The target was a bacterial protein containing a DUF4468 domain, and the sequence used may represent just one domain of it.

Target sequence: MRIWHLILSGLIFFSGCGRLIKVPEQKRAITQVYPIQLSKDEIYDRALEWCAKRYISADNAIVVRDKEKGKIICRGTAQYSEYFNFLVDRPFGYSLTIEVKDNKYRVSFDSFIVYYSERDLKSGPAEYEFEISKIKRILAKVAESLRDYISSGVSEKEKKTEEEW

Its binding site combined helical residues such as R19 and L20, strand residues such as R90, Y116 and K122, and loop residues such as F84, N85, F86 and Y128. The binder was a helical miniprotein of 63 residues.

Starting binder sequence: SEAEELKDMINDLFFLKVQVMRAADRSKDSENGEEIKEIAQEIIQIIEALIFYLIQLLMEAQQ

This is the structural model for those sequences.
């Protein structure tokens, strides 16, 4: 079977200049502050429990745990799909920082590295809109998982408001 | 296997695509930066067409 007809269809599929936009370095990270009616120590303990269940390997590890400063840093990995059909997954690494105070915590994701080979020599920082947007979409789900875990059993009747750090 | 080789080629092409984008970015302030950007966009379109073709072959190989 000749494939030339499929190649022509593929050229039409990938039109779009916006995909080549480089994201400024300071806009690549994700940071969000969450209010919650818990003490600093209770937030920290719940966040550490969630981390301990998730970061359990060499490439997914808790690298800083400092209860006194209310700070946890984890190295993690995830993947996004290059196509909607899920045939080609793109692994990436990230850093997760959780900072805790009384009645609030801050979740930050940064340091994104994208992988193109199991030999690990083909990798690089995520810099472009198309990859950053997909990474942010995946990591939003990770952040929601953390938020759900910390909030388990806590009253959520109050109106949600974003707070400054 | 055939599927593993196709995935390796696809991954190499995605990496090449990003390397072309980075090369264009490094040249953007040069005397010929706009022309280099236009050439890079054409190369990226060709790379994406080849990726699409290999993905079709991968789908067939996994049936």
């Amino acid at each position: 079977m000749r494939i030339w007809h499929l190649i022509l269809s593929g050229l039409i599929f990938f039109s779009g200049c916006g995909r080549l936009i480089k994201v400024p370095e300071q806009k690549r990270a994700i940071t969000q502050v969450y209010p919650i009616q818990l003490s600093k120590d209770e937030i920290y303990d719940r966040a550490l429990e969630w981390c301990a269940k998730r970061y359990i390997s060499a490439d997914n590890a808790i690298v800083v745990r400092d209860k006194e400063k209310g700070k946890i840093i984890c190295r993690g990995t995830a993947q996004y799909s290059e196509y909607f059909n899920f045939l080609v997954d793109r692994p990436f690494g990230y850093s997760l920082t959780i900072e805790v105070k009384d009645n609030k915590y801050r979740v930050s994701f940064d340091s994104f590295i994208v992988y193109y080979s199991e030999r690990d020599l083909k990798s690089g920082p995520a810099e472009y809109e198309f990859e950053i947007s997909k990474i942010k979409r995946i990591l939003a789900k990770v952040a929601e998982s953390l938020r759900d875990y910390i909030s388990s059993g806590v009253s959520e009747k109050e109106k949600k408001t974003e707070e400054e750090w | 296997s055939e599927a593993e080789e196709l995935k390796d080629m696809i991954n190499d092409l995605f990496f090449l695509k990003v390397q072309v984008m980075r090369a264009a970015d490094r040249s953007k302030d040069s005397e010929n930066g706009e022309e280099i950007k236009e050439i890079a966009q054409e190369i990226i379109q060709i790379i994406e067409a080849l990726i699409f073709y290999l993905i079709q072959l991968l789908m067939e190989a996994q049936q």

Every structure and outcome described here was computed, and none was measured. Mutations always refer to the binder, and each trial was built on the running best and compared with it.

Trial 1 made M9->Q + F14->M + K17->I + I55->G. In helix 1, M9 had no steady contact, F14 packed on target E82 and Y116, and K17 grazed target F130; in helix 2, I55 lay against target Y83. Computed binding went up, and all four mutations were carried forward. In a shifted pose, M14 packed on target F84, V88 and Y116, and I17 on target R19. Q9 made no steady contact, and G55 brushed target N85 and F86. Flexible methionine may have fitted the hydrophobic patch better, and removing a lysine near an arginine may have eased repulsion, but no mutation was isolated.

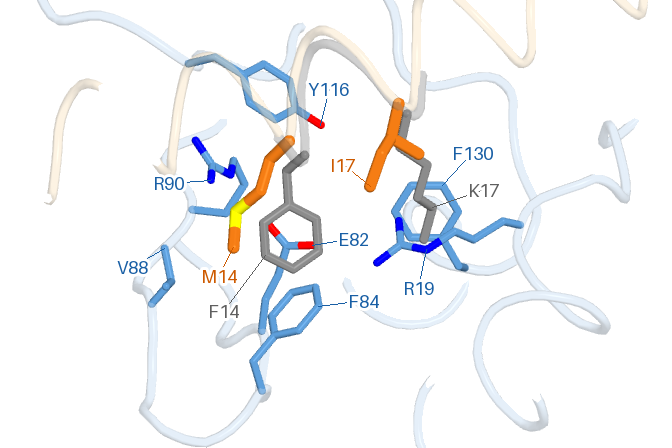
F14->M and K17->I near target R19, F84, V88 and Y116, with old side chains in gray, new ones in orange and target residues in blue. Dashes in these pictures mark polar contacts in a single prediction; some don't hold up in repeat predictions, and the text doesn't count them.

Trial 2 tested R22->P + Q56->M. R22 formed a salt bridge with target E127, hydrogen-bonded to the backbone of target P125 and packed on target Y128, while Q56 scarcely reached target N85. The variant scored far below the running best. P22 kept only a faint contact with target Y128, and M56 remained marginal. Proline was the likelier cause, since it removed those polar bonds and tends to disrupt helices.

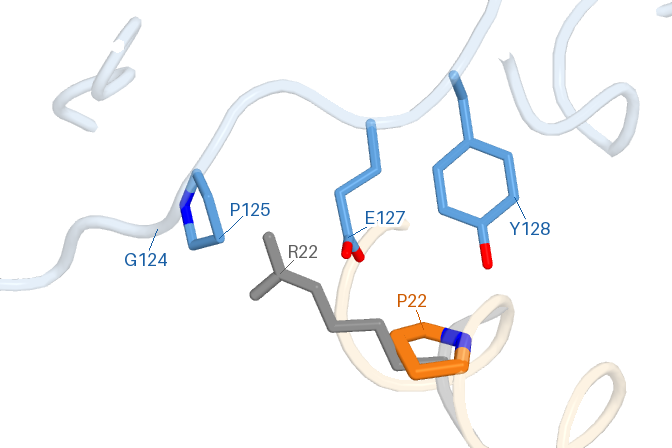
R22->P beside target P125, E127 and Y128.

In trial 3, the mutations were F15->H + D25->P + E48->K + I51->E. F15 rested on target Y116, K122 and S123, and D25 hydrogen-bonded to target Y128. On helix 2, E48 paired with target R19, and I51 packed on target F84 and F86. The modelled interface deteriorated sharply, leaving no reliable pose. Plausible causes included a helical proline, a lysine facing an arginine, and a charge placed against aromatic rings.

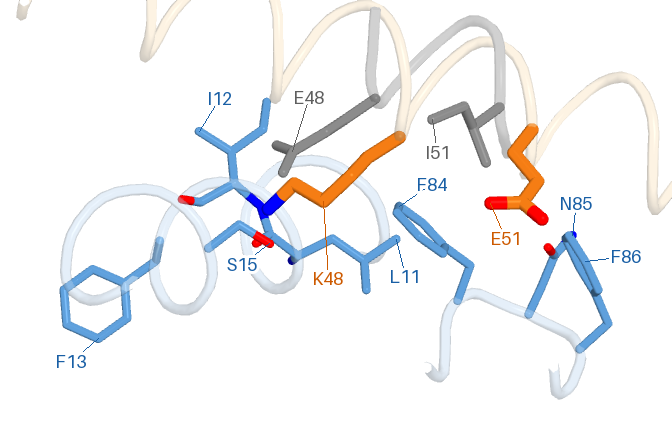
E48->K and I51->E, overlaid on the earlier pose, near target F84, N85 and F86.

Trial 4 combined D12->E + R22->G + D25->E + L58->M. D12 made a salt bridge with target K122, R22 and D25 held the target loop around Y128, and L58 touched target F86. Computed binding went down steeply, and the binder could not be placed with confidence. Three substitutions were conservative, so suspicion fell on glycine, which offers the loop no side chain and favors helices poorly.

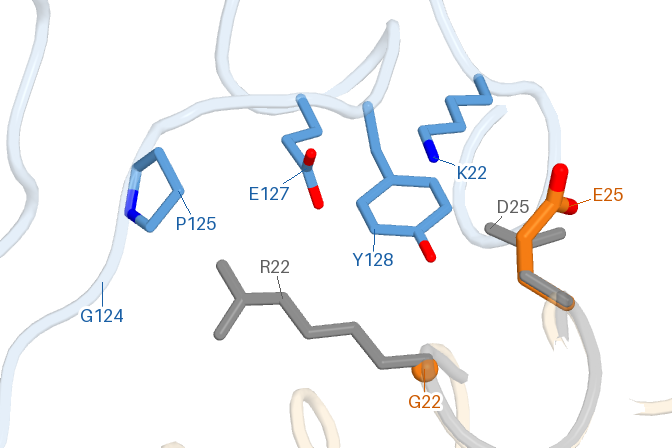
R22->G and D25->E near target K22, E127 and Y128.

Trial 5 introduced F15->E + I17->D, where F15 lay on target Y116, K122 and S123, and I17 on target R19. This design scored far below the running best and had no dependable pose. Although both acids were near positive target residues, the result suggested that charge could not replace hydrophobic packing against a ring or the long stems of lysine and arginine.

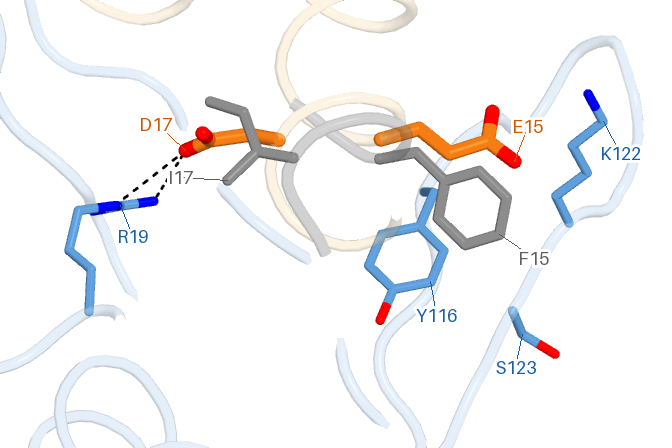
F15->E and I17->D near target R19, Y116 and K122.

Trial 6 made F15->M + I44->T + F52->I + L58->N. F15 covered target Y116 and K122, and I44 lightly touched target R19 and L20. F52 packed on target L11 and N85, with a backbone hydrogen bond to the latter, and L58 met target F86. The modelled interface deteriorated greatly, and no confident placement emerged. Losing two aromatic rings while making two aliphatic positions polar probably removed too much hydrophobic surface.

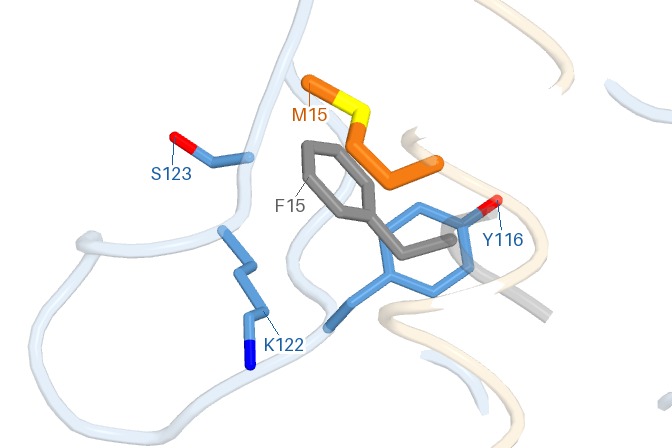
F15->M, overlaid on the earlier pose, beside target Y116, K122 and S123.

For trial 7, the set was D25->E + K37->E + Q45->D + E48->L. D25 hydrogen-bonded to target Y128, K37 packed on target L20, Q45 touched target I12, and E48 both paired with target R19 and lay on target F84. Computed binding went down. E25 kept the hydrogen bond and added a salt bridge to target K22, but E37 and D45 had no steady contacts, and L48 only skimmed target F84. The losses along helix 2, including the bridge to target R19, apparently outweighed the gain.

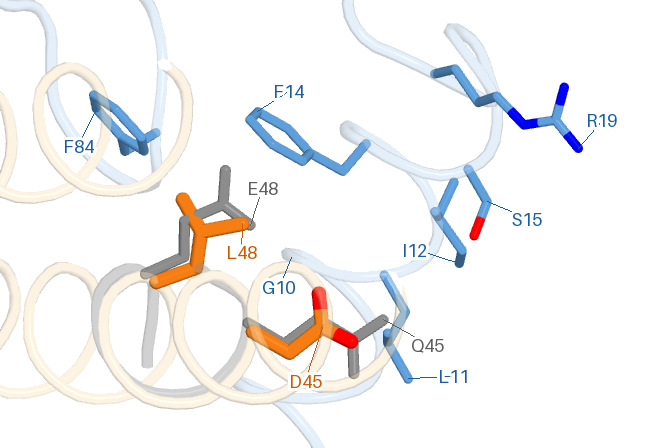
E48->L and Q45->D near target I12, R19 and F84.

Trial 8 paired D12->F + Q45->E, replacing the partners of target K122 and I12, respectively. Computed binding stayed about level, and the running best was retained. F12 packed on target K122, while E45 touched target L8. The salt bridge at binder position 12 therefore seemed dispensable, perhaps because packing along the lysine compensated for it.

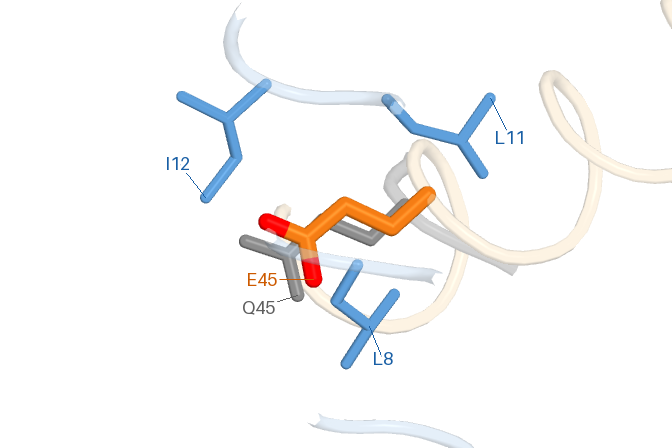
Q45->E near target L8, L11 and I12.

Trial 9 examined R22->Y + D25->L. R22 bonded to target P125 and E127, and D25 to target Y128. The pair scored far below the running best, with no trustworthy pose. The loop may have needed a polar partner that neither a bulky ring nor a leucine could supply in the right geometry.

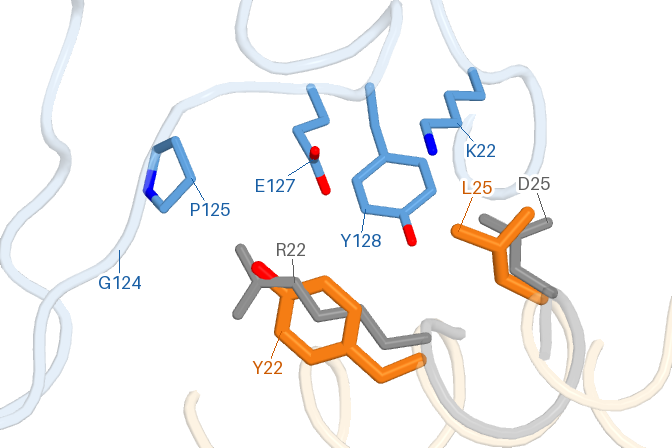
R22->Y and D25->L near target K22, P125, E127 and Y128.

Trial 10 made M21->A + R22->N. M21 packed on target R19, L20, Y128 and F130, and R22 engaged target P125, E127 and Y128. The modelled interface improved, and this variant became the running best. A21 packed on target Y128, both new residues made backbone hydrogen bonds with it, and N22 added another hydrogen bond. Binder D25 exchanged its bond to that tyrosine for packing on target K22, and binder I44 settled against target R19 and L20. Smaller side chains may have let the helix approach the loop more closely, making up for the lost salt bridge.

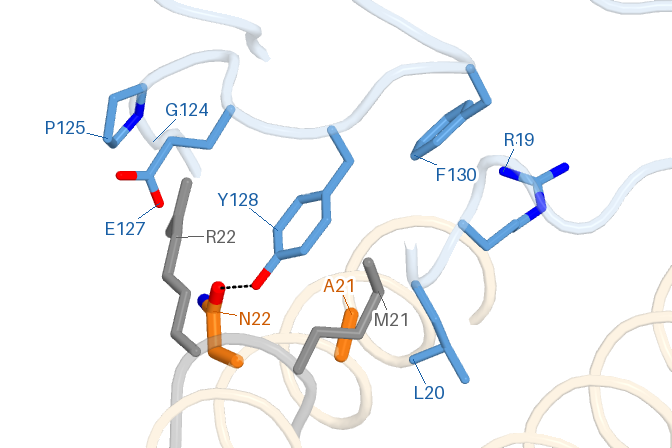
M21->A and R22->N near target R19, L20, E127 and Y128.

Trial 11 tested I10->M + A24->N + E48->K + F52->S. I10 touched target F86, and A24 grazed target L20. E48 paired with target R19 and packed on target F14 and F84, while F52 lay against target F84 and N85. Computed binding went down a long way, and the pose became uncertain. Charge reversal beside the arginine and loss of the phenyl ring were both credible explanations.

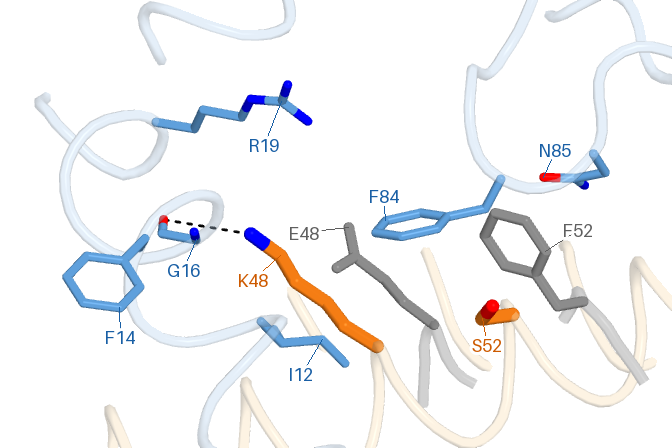
E48->K and F52->S near target F14, R19, F84 and N85.

In trial 12, the mutations were N11->D + F15->W. N11 hydrogen-bonded to target R90, and F15 packed on target Y116 and K122. The design scored above the running best and replaced it. D11 now formed a salt bridge with target R90, and W15 kept the same partners as the phenylalanine. A charge-assisted bond and a broader ring could each have helped, though their effects were not separated.

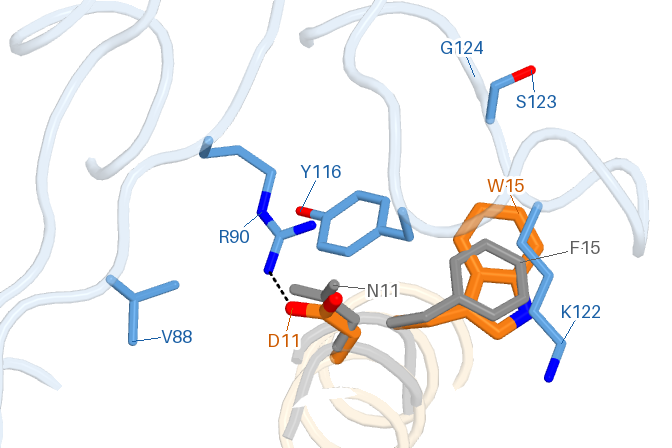
F15->W and N11->D near target R90, Y116 and K122.

Trial 13 combined D11->L + G55->R. D11 was paired with target R90, and G55 sat at the fringe of target N85 and F86. The modelled interface deteriorated severely, with no reliable pose remaining. Leucine could not bond to the target arginine's charged tip, and a long side chain at position 55 may have crowded the loop.

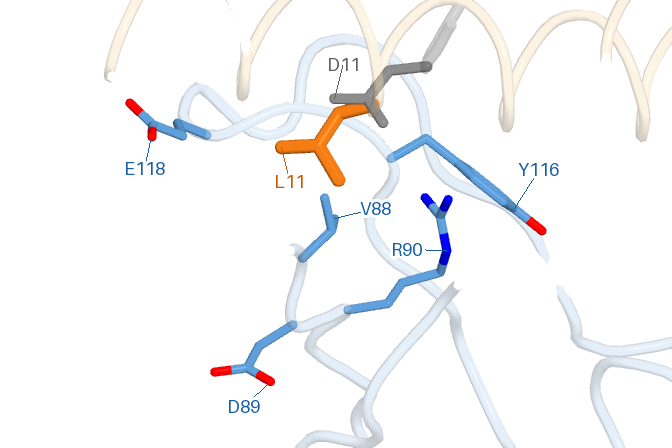
D11->L near target V88, R90 and Y116.

Trial 14 made D11->V + W15->V + Q41->N + Q45->Y. D11 bridged to target R90, W15 covered target Y116 and K122, Q41 touched target L20, and Q45 had no steady partner. The variant scored far below the running best and could not be positioned confidently. The valines removed a charge pair and a broad ring together, and their branched shape probably suited the helix poorly.

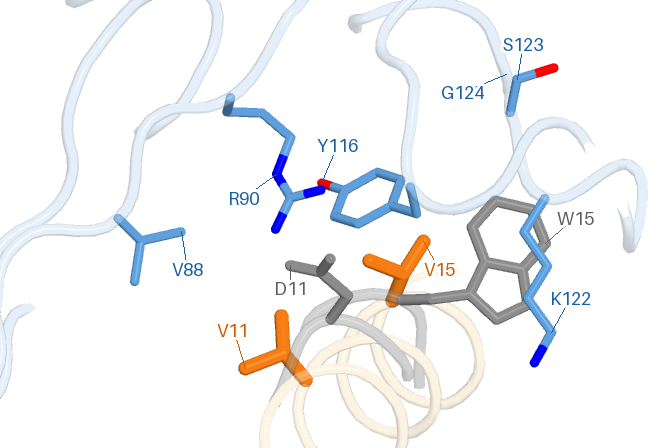
W15->V and D11->V, overlaid on the earlier pose, near target R90, Y116 and K122.

Trial 15 introduced A24->L + I51->P. A24 just reached target L20, whereas I51 packed on target F84 and F86. Computed binding went down drastically, and no dependable pose was found. Proline probably distorted helix 2 where it met the aromatic loop, although crowding by the new leucine could not be excluded.

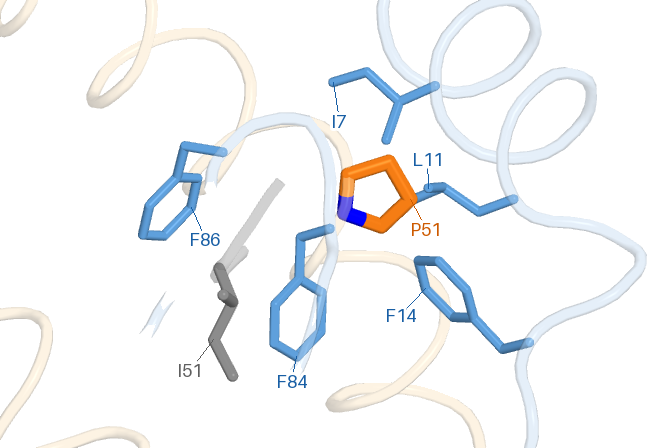
I51->P, overlaid on the earlier pose, near target F84 and F86.

Trial 16 tested D11->E + A21->V + I44->V + E48->D. D11 and E48 paired with target R90 and R19, respectively, A21 lay against target Y128, and I44 packed on target R19 and L20. The modelled interface deteriorated greatly, leaving the pose unresolved. Every charge was preserved, which suggested that side-chain length and shape mattered at one or more of these positions.

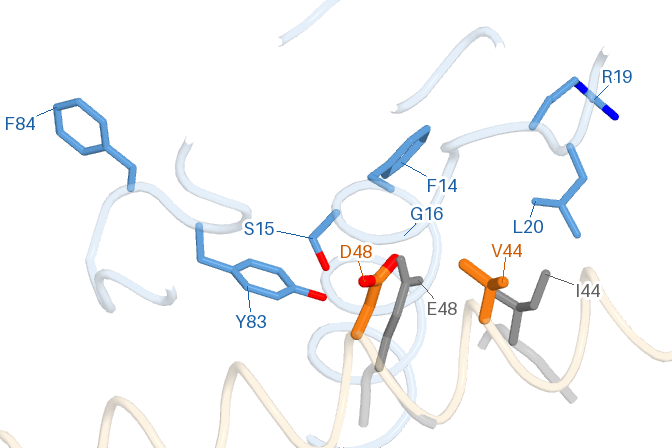
E48->D and I44->V near target R19, L20 and F84.

The best design overall came from trial 12. It carried M9->Q + N11->D + F14->M + F15->W + K17->I + M21->A + R22->N + I55->G, scored far above the start, and had a confidently predicted interface.

Final binder sequence: SEAEELKDQIDDLMWLIVQVANAADRSKDSENGEEIKEIAQEIIQIIEALIFYLGQLLMEAQQ

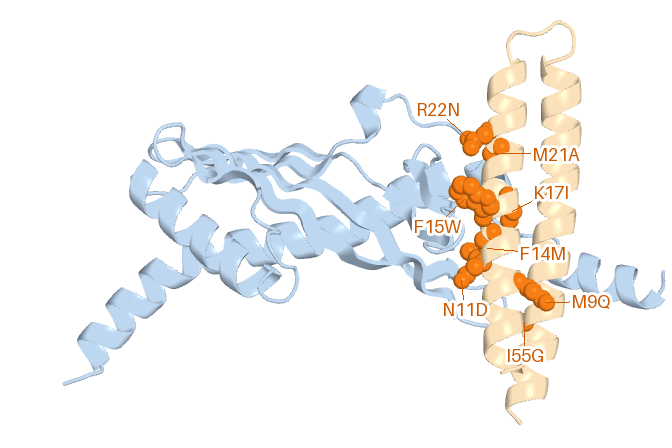
The whole final complex, with the target in pale blue, the binder in pale orange and side chains that differ from the start as orange spheres.

On helix 1, the predictions favored aspartate at position 11 opposite target R90, methionine at 14 against target F84, V88 and Y116, and a large aromatic at 15 over target Y116 and K122. They also favored isoleucine at 17 along target R19, and a small alanine at 21 with a hydrogen-bonding asparagine at 22 beside target Y128. Binder D25 ended up paired with target K22, while positions 12 and 45 appeared more tolerant.

On helix 2, the favored design kept glutamate at 48 for target R19 and hydrophobic residues at 44, 51, 52 and 58 against target L20 and the loop from F84 to F86. Because mutations were always made in groups, these preferences remained inferences. The predictions argued against prolines in the helices, polar or much smaller replacements for the main packing residues, and removing, reversing or resizing the acids that faced the two target arginines.